Fitting a minibinder to a DinB family protein

This site presents aromatic and aliphatic side chains on helices and a strand, bordered by loops rich in charge. Burying nonpolar surface releases water, but a buried polar group needs a new partner, and a binder must manage both at once. The target is a DinB family protein from Sporosarcina, possibly one domain of it, and the binder has 91 residues.

Target: MRTLTIEILNQMNFTRLYTLGRLEKTIDAEWDTQPTGFSNTIRWNAGHIYVTLEYFVHLVDKEYEIVNAEWIPLFVRGSSPAIWEGDIPSNEEMVVALTEQTARLKEVLSGKIEEPLENPIDFGNHTIKTIGALILFAIWHEGLHTGIIDGLNRATVN

Starting binder: MSSKKVSKEEIEEFYKLAQEYVKKFKEENGSDDDEDIDEDEAEEILEELRKKYSNKEIYEAVLFLLFFHRPDGFSRILFKLLVLLYKFVRR

Folding the sequences together gives this model.
């Protein structure tokens, strides 16, 4: 049994539960508020967390089809709320998608965490060489954006 | 069925070619703004890229660059290509 594999998947789930807890505390009307000093909104950060993890898993599992792929143009790096058109996911749709994502991906990633990437990924001076390392990066990335969500929540009350 | 080109070398080749096409179109339109192109220019760049790559190959390369490449002025151009590809890949 691969204890590190279990711990990485458990950390992914814990990180998501923390994110969902911050979204639960968000007043529905504040999901799209952009306070002075912020480049985006709570909705954008939640969507960005979601599409980034979908892409990472698609990249490491060629048979994995991105769920809600039509959200990528809305939330990928380089997008912003200012340019959104068409069907933007509701608060409820985003919470459901985030909730279902980690349960789905736990099954997809089962047995794969220690596998090397076919093509290692350079990110600045950092090289990601395994699926597990990419998921650890995704966990850090989610934490970064959940911190921004928390900051947005604090800024919008005042 | 067919495997997509996602190797590091193929991504770098794609990126260089895309930058060359953007430079060409900016020269043709007299623009010095390397960080932005209009939708017509983006469509022309996409058509040039499609001479060498399938829509799926371009889509995968653009996604990789947007998620992993250092942010720079070219990132907004990659986003515009992605939006156009989303429309075409759906069809």
């Amino acid at each position: 049994m691969r204890t590190l594999t279990i711990e990485i998947l458990n950390q992914m789930n814990f990180t998501r539960l923390y994110t969902l807890g911050r979204l639960e505390k968000t007043i529905d009307a504040e999901w799209d508020t952009q306070p002075t000093g912020f480049s985006n909104t709570i909705r954008w950060n939640a969507g960005h967390i979601y599409v980034t993890l979908e892409y990472f898993v698609h990249l490491v599992d060629k048979e994995y089809e991105i769920v809600n792929a039509e959200w990528i143009p809305l939330f990928v790096r380089g997008s912003s709320p200012a340019i959104w058109e068409g069907d933007i996911p509701s608060n409820e749709e985003m919470v459901v998608a985030l909730t279902e994502q980690t349960a789905r991906l736990k099954e997809v990633l089962s047995g794969k965490i220690e596998e090397p990437l076919e093509n290692p990924i350079d990110f600045g001076n950092h090289t990601i060489k395994t699926i597990g390392a990419l998921i650890l990066f995704a966990i850090w990335h989610e934490g970064l954006h959940t911190g921004i969500i928390d900051g947005l929540n604090r800024a919008t009350v005042n | 069925m067919s495997s997509k080109k996602v190797s590091k070398e193929e991504i770098e080749e794609f990126y260089k070619l895309a930058q060359e096409y953007v430079k060409k179109f900016k020269e043709e339109n007299g623009s010095d703004d390397d960080e932005d192109i209009d939708e017509d220019e983006a469509e022309e760049i996409l058509e040039e890229l499609r001479k060498k790559y399938s829509n799926k190959e371009i889509y995968e390369a653009v996604l990789f660059l947007l998620f992993f490449h250092r942010p720079d002025g070219f990132s907004r151009i990659l986003f515009k290509l992605l939006v156009l590809l989303y429309k075409f890949v759906r069809r």

All structures and binding changes here are computed predictions, and none has been checked by measurement.

At the start, the binder's third helix sets L63, F67 and F68 around target Y55, while its fourth lays F79, V83 and Y86 near target P73. Mutations always refer to the binder. Each design is made from the running best, initially the starting binder, and compared with it.

The first design, L63→F, is predicted to diminish binding sharply. L63 lies against target Y55 and I72, and with phenylalanine there, no reliable bound arrangement emerges. A broad, rigid ring may fit poorly in a space that suits leucine.

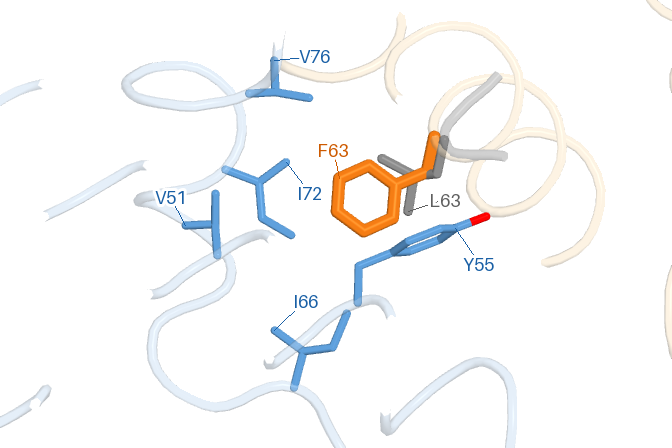
L63→F near target Y55, I66 and I72, with the old side chain gray, the new one orange and target residues blue. In every panel, a dashed line is a polar contact in that particular model; the discussion ignores those that don't recur across predictions.

With E60→Y + L63→I + Y86→F, the modelled interaction gets much weaker. Beforehand, E60 hydrogen-bonds to target H58, and Y86 covers target A69, E70 and P73. The variant loses a carboxylate and a hydroxyl and reshapes position 63, but its placement is too uncertain to show which matters.

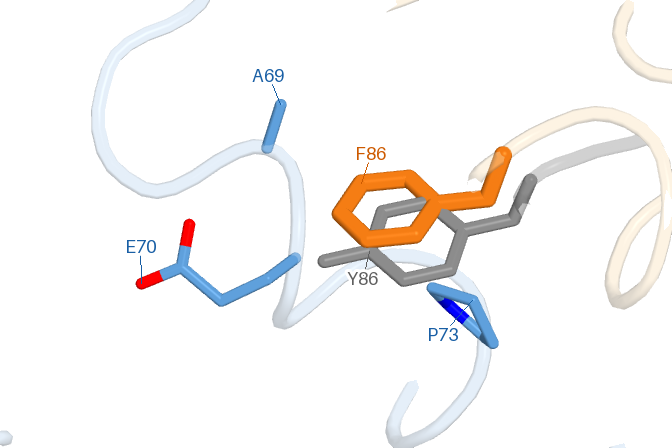
Y86→F beside target A69, E70 and P73.

Y53→F leaves predicted binding about the same. Neither ring makes lasting contact with the target from this binder loop, so the hydroxyl seems to offer the interface little. The running best keeps tyrosine.

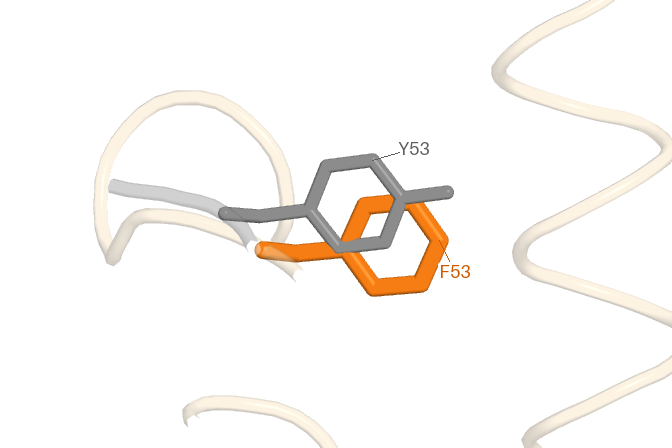
Y53→F, with no target residue close enough to draw.

E60→A + L66→H + F67→K is predicted to diminish binding greatly, and no dependable complex results. L66 normally touches target V76, and F67 nestles among target V51, T52, Y55 and V76. Putting polar groups here, especially a charged lysine, probably costs hydration with little return, although E60 also loses its hydrogen-bonding side chain.

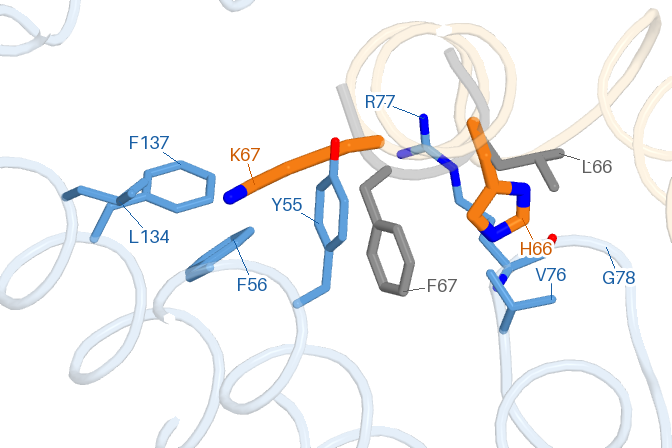
F67→K and L66→H laid onto the earlier design's pose, near target Y55, F56, V76 and R77.

The modelled interaction gets weaker with S7→N + L63→F + F64→Y + F79→L. Position 7 still only grazes the target, and position 64 keeps its backbone hydrogen bond to target Y55. F63 reaches target Y55 and I72 here, so the ring can be accommodated, though E60 no longer rests against target H58. L79 keeps target P73, S79 and I83 but gives up V76 and G78, which may contribute to the decline.

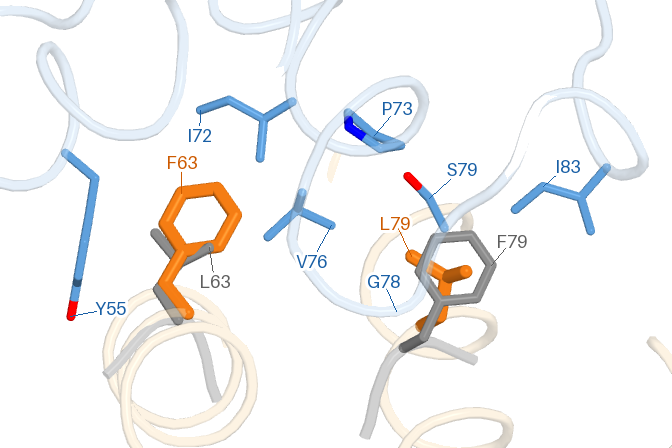
F79→L and L63→F with target Y55, I72, P73, V76 and I83.

F79→W makes little difference to predicted binding. The indole donates a hydrogen bond to the backbone of target P73 and retains most of the old contacts, but loses target V76. Gain and loss may cancel, and phenylalanine stays.

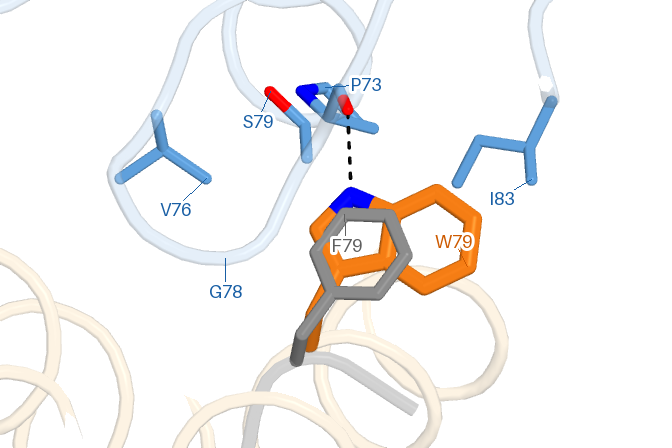
F79→W among target P73, V76, G78, S79 and I83.

K4→V + L46→Y + H69→A is predicted to boost binding. Positions 4 and 46 have no steady target contact before or after. H69, in the loop following the third helix, makes a backbone hydrogen bond to target R77, whereas alanine only brushes that residue in this model. The contacts do not explain the gain. All three mutations enter the running best.

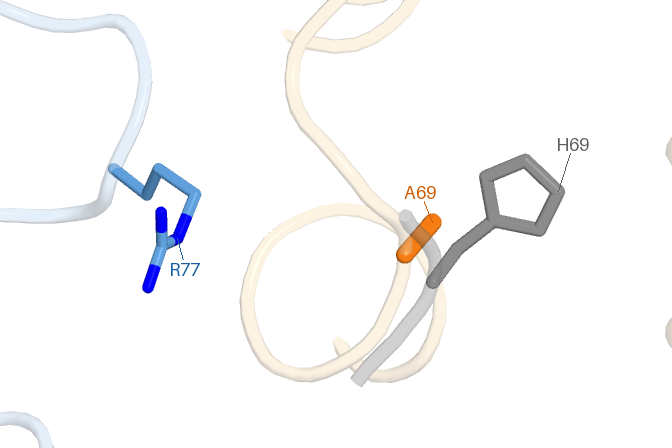
H69→A next to target R77.

With P71→L, the modelled interaction gets stronger. Proline leans on target R77, while leucine has no lasting target contact. Elsewhere, binder E60 gains a salt bridge to target K62 and F67 reaches target I72, while F64 loses target I121 and contacts around target P73 are reshuffled. Removing proline's backbone constraint may let the neighboring helices settle differently. L71 is carried forward, and in this running best binder A69 shows the backbone bond to target R77.

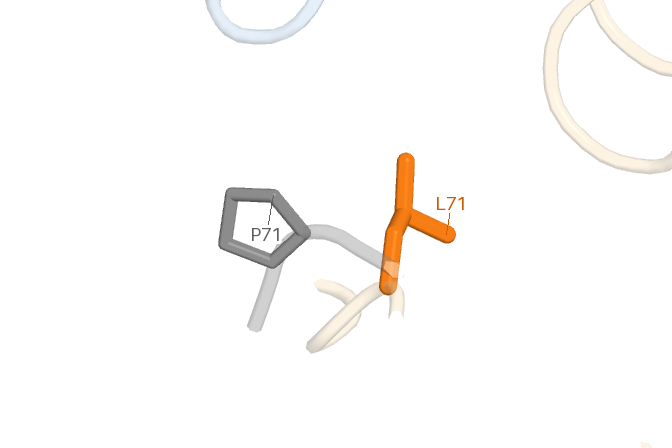
P71→L with the old binder laid onto the new pose and no target residue close enough to draw.

A large drop in predicted binding follows L66→I + F68→Y + K80→L + Y86→D, with no trustworthy placement of the binder. F68 had occupied a nonpolar patch of target Y55, F56, L59, I121 and F123, where an added hydroxyl might lack a partner. Y86 had covered target I72 and P73 and hydrogen-bonded to the backbone of target A69, a reach that short, charged aspartate is unlikely to match. The four effects cannot be separated.

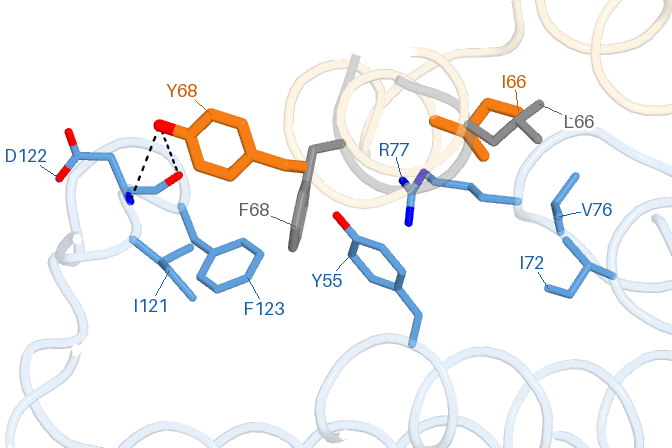
F68→Y and L66→I near target Y55, V76, I121 and F123.

K5→M + L66→I + F67→W + F68→L makes the modelled interaction much weaker. M5 touches target K62 but cannot keep lysine's salt bridge to target E118. I66 still meets target V76, and W67 retains most of its neighbors while losing target I72 and the backbone bond to R77. L68 loses steady contact with the whole nonpolar patch, suggesting that leucine is too small to stand in for the ring.

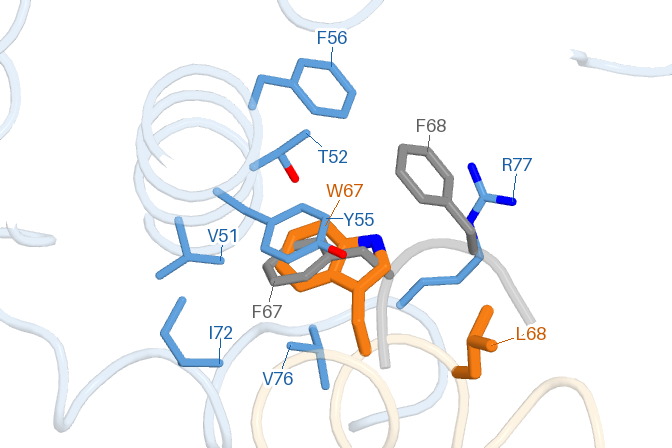
F67→W and F68→L with target V51, T52, Y55, F56 and V76.

S3→G + E60→S + F64→P + F68→M is predicted to diminish binding. G3 forms a backbone-to-backbone hydrogen bond with target K62, but S60 loses glutamate's links to target H58 and K62. P64 touches target Y55 without the former backbone bond. Methionine, like leucine, fails to hold the patch at position 68, so being hydrophobic appears insufficient there.

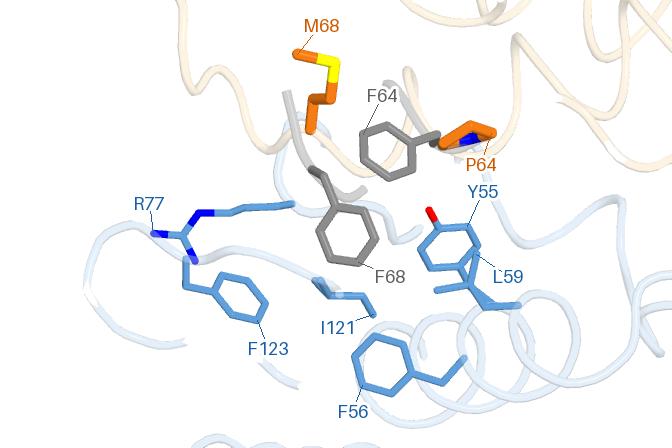
F68→M and F64→P near target Y55, F56, L59, I121 and F123.

For L63→I + F67→V + A69→P + K80→Q, the modelled interaction gets far weaker. The binder shifts on the target. I63 keeps target Y55 but loses I66, and V67 touches only target Y55 and F56, abandoning most of the ring's pocket. P69 meets target R77 and F123 but loses the backbone bond, while position 80 stays out of contact. Valine probably leaves too much space unfilled, and branching next to the backbone also suits helices poorly.

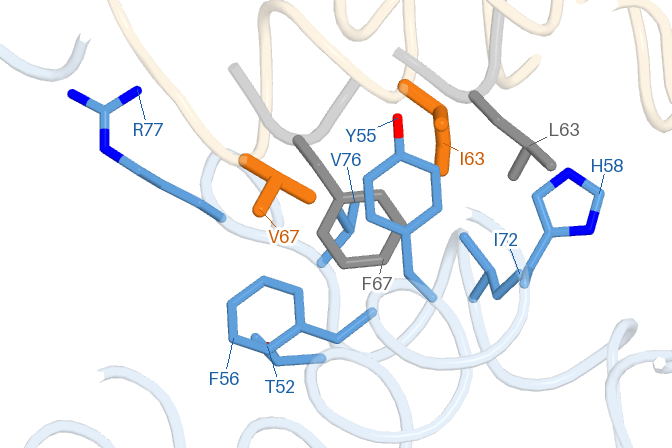
F67→V and L63→I with target T52, Y55, F56, I72 and V76.

L17→E + Y46→L + E60→S + A69→G is predicted to diminish binding heavily. G69 preserves the backbone bond to target R77, but serine at 60 again forfeits target H58 and K62. Positions 17 and 46 lie away from the interface, so any effect of theirs presumably acts through the binder's own fold.

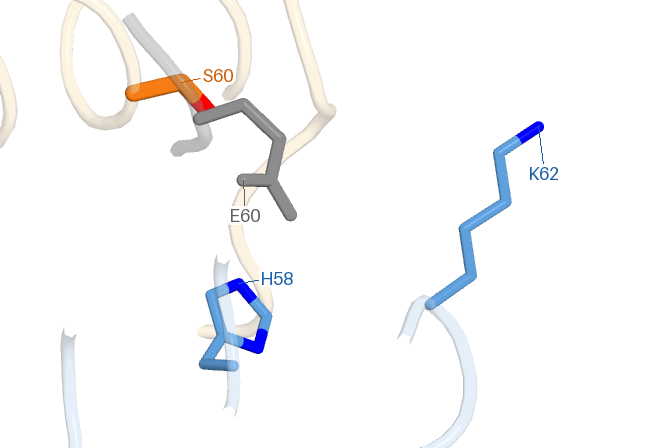
E60→S beside target H58 and K62.

Next, S2→K + S3→G + N55→K + L66→M is predicted to boost binding. K2, unlike serine, lies along target E63 and E65 and forms a salt bridge with E63, while G3 again pairs with the backbone of target K62. M66 keeps leucine's contact with target V76, binder position 55 stays clear, and F64 loses its backbone bond to target Y55. A flexible, positive tail meeting an acidic loop is a plausible source of the gain, though G3 also appeared in a design predicted to be weaker. All four mutations join the running best.

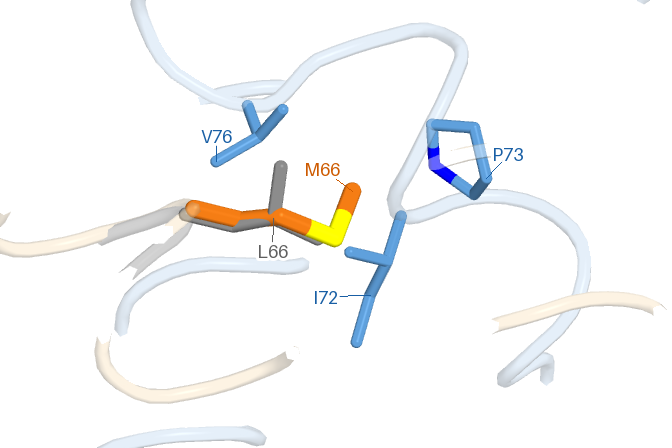
L66→M near target I72, P73 and V76.

The modelled interaction gets much weaker under Y59→F + L63→V + A69→V. F59 now presses against target I66 and I72, where tyrosine made only glancing contact with H58 and I66. V63 loses both of those isoleucines and keeps only target Y55, while V69 retains the backbone bond to R77. The neighboring ring apparently does not make up for a shortened side chain at 63.

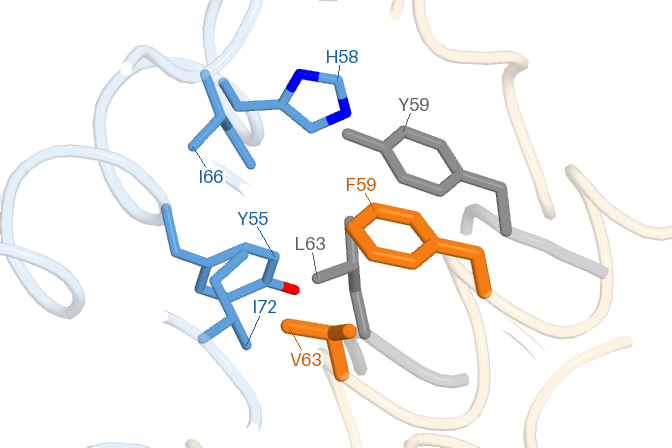
L63→V and Y59→F with target Y55, H58, I66 and I72.

Predicted binding is essentially unchanged by Q19→K. This position in the first helix has no steady target contact with either side chain, so the added charge finds no partner across the interface. Glutamine is retained.

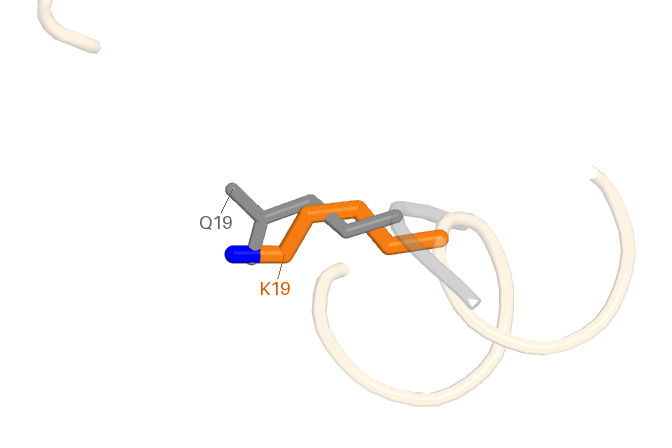
Q19→K, with no target residue close enough to draw.

M66→L + R70→P + L71→P + K80→R is predicted to diminish binding substantially. L66 still touches target V76, P70 skims target R77 as arginine did, P71 regains contact with R77, and R80 adds a salt bridge to target E85. However, L63 loses target I66, Y86 loses target I72, and R90 loses target A69. Consecutive prolines may stiffen the loop and misalign the helices, consistent with the earlier benefit of removing P71.

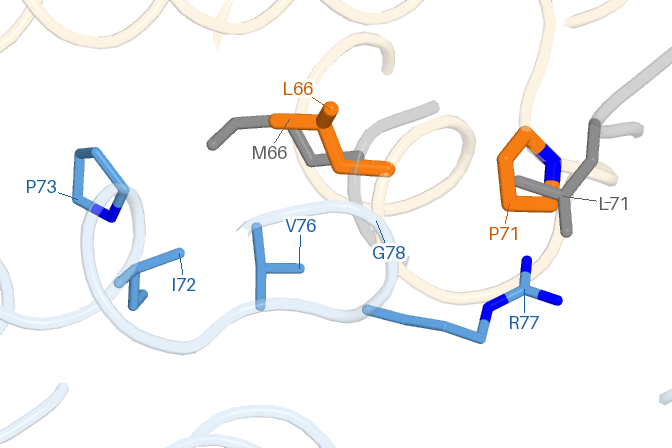
M66→L and L71→P near target I72, P73, V76, R77 and G78.

The best design overall carries S2→K + S3→G + K4→V + L46→Y + N55→K + L66→M + H69→A + P71→L. Its modelled interaction is far stronger than that of the starting binder, and its interface is predicted with confidence.

Final binder: MKGVKVSKEEIEEFYKLAQEYVKKFKEENGSDDDEDIDEDEAEEIYEELRKKYSKKEIYEAVLFLMFFARLDGFSRILFKLLVLLYKFVRR

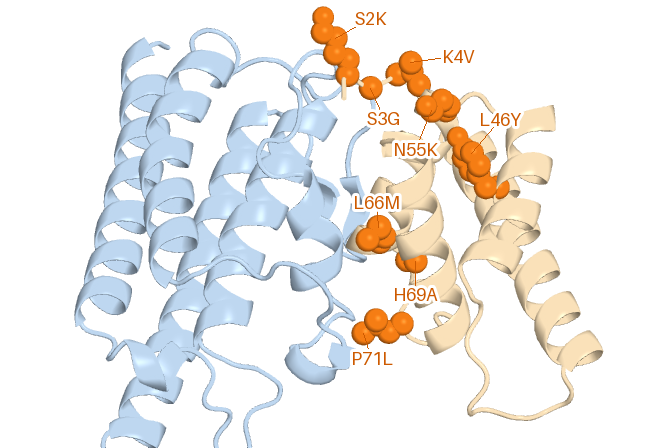
The final complex, with the target pale blue, the binder pale orange and side chains that differ from the start as orange spheres.

For this target, the predictions favor a nonpolar core on the binder's third helix: leucine at 63 against target Y55, I66 and I72, phenylalanine at 67 among target V51, T52, Y55, I72 and V76, and phenylalanine at 68 against target Y55, F56, I121 and F123. Methionine or leucine at 66 covers target V76. On the fourth helix, they favor phenylalanine or tryptophan at 79, with V83 and Y86 over target P73.

Around the core, they favor glutamate at 60 for target H58 and K62, lysines at 2 and 5 for target E63 and E118, and a loop whose backbone reaches target R77 from position 69. They disfavor a ring at 63, proline at 71, smaller or polar replacements in the core, and loss of the carboxylate at 60. Only the first two of these warnings rest on single mutations, and the others are inferred from designs that change several positions together.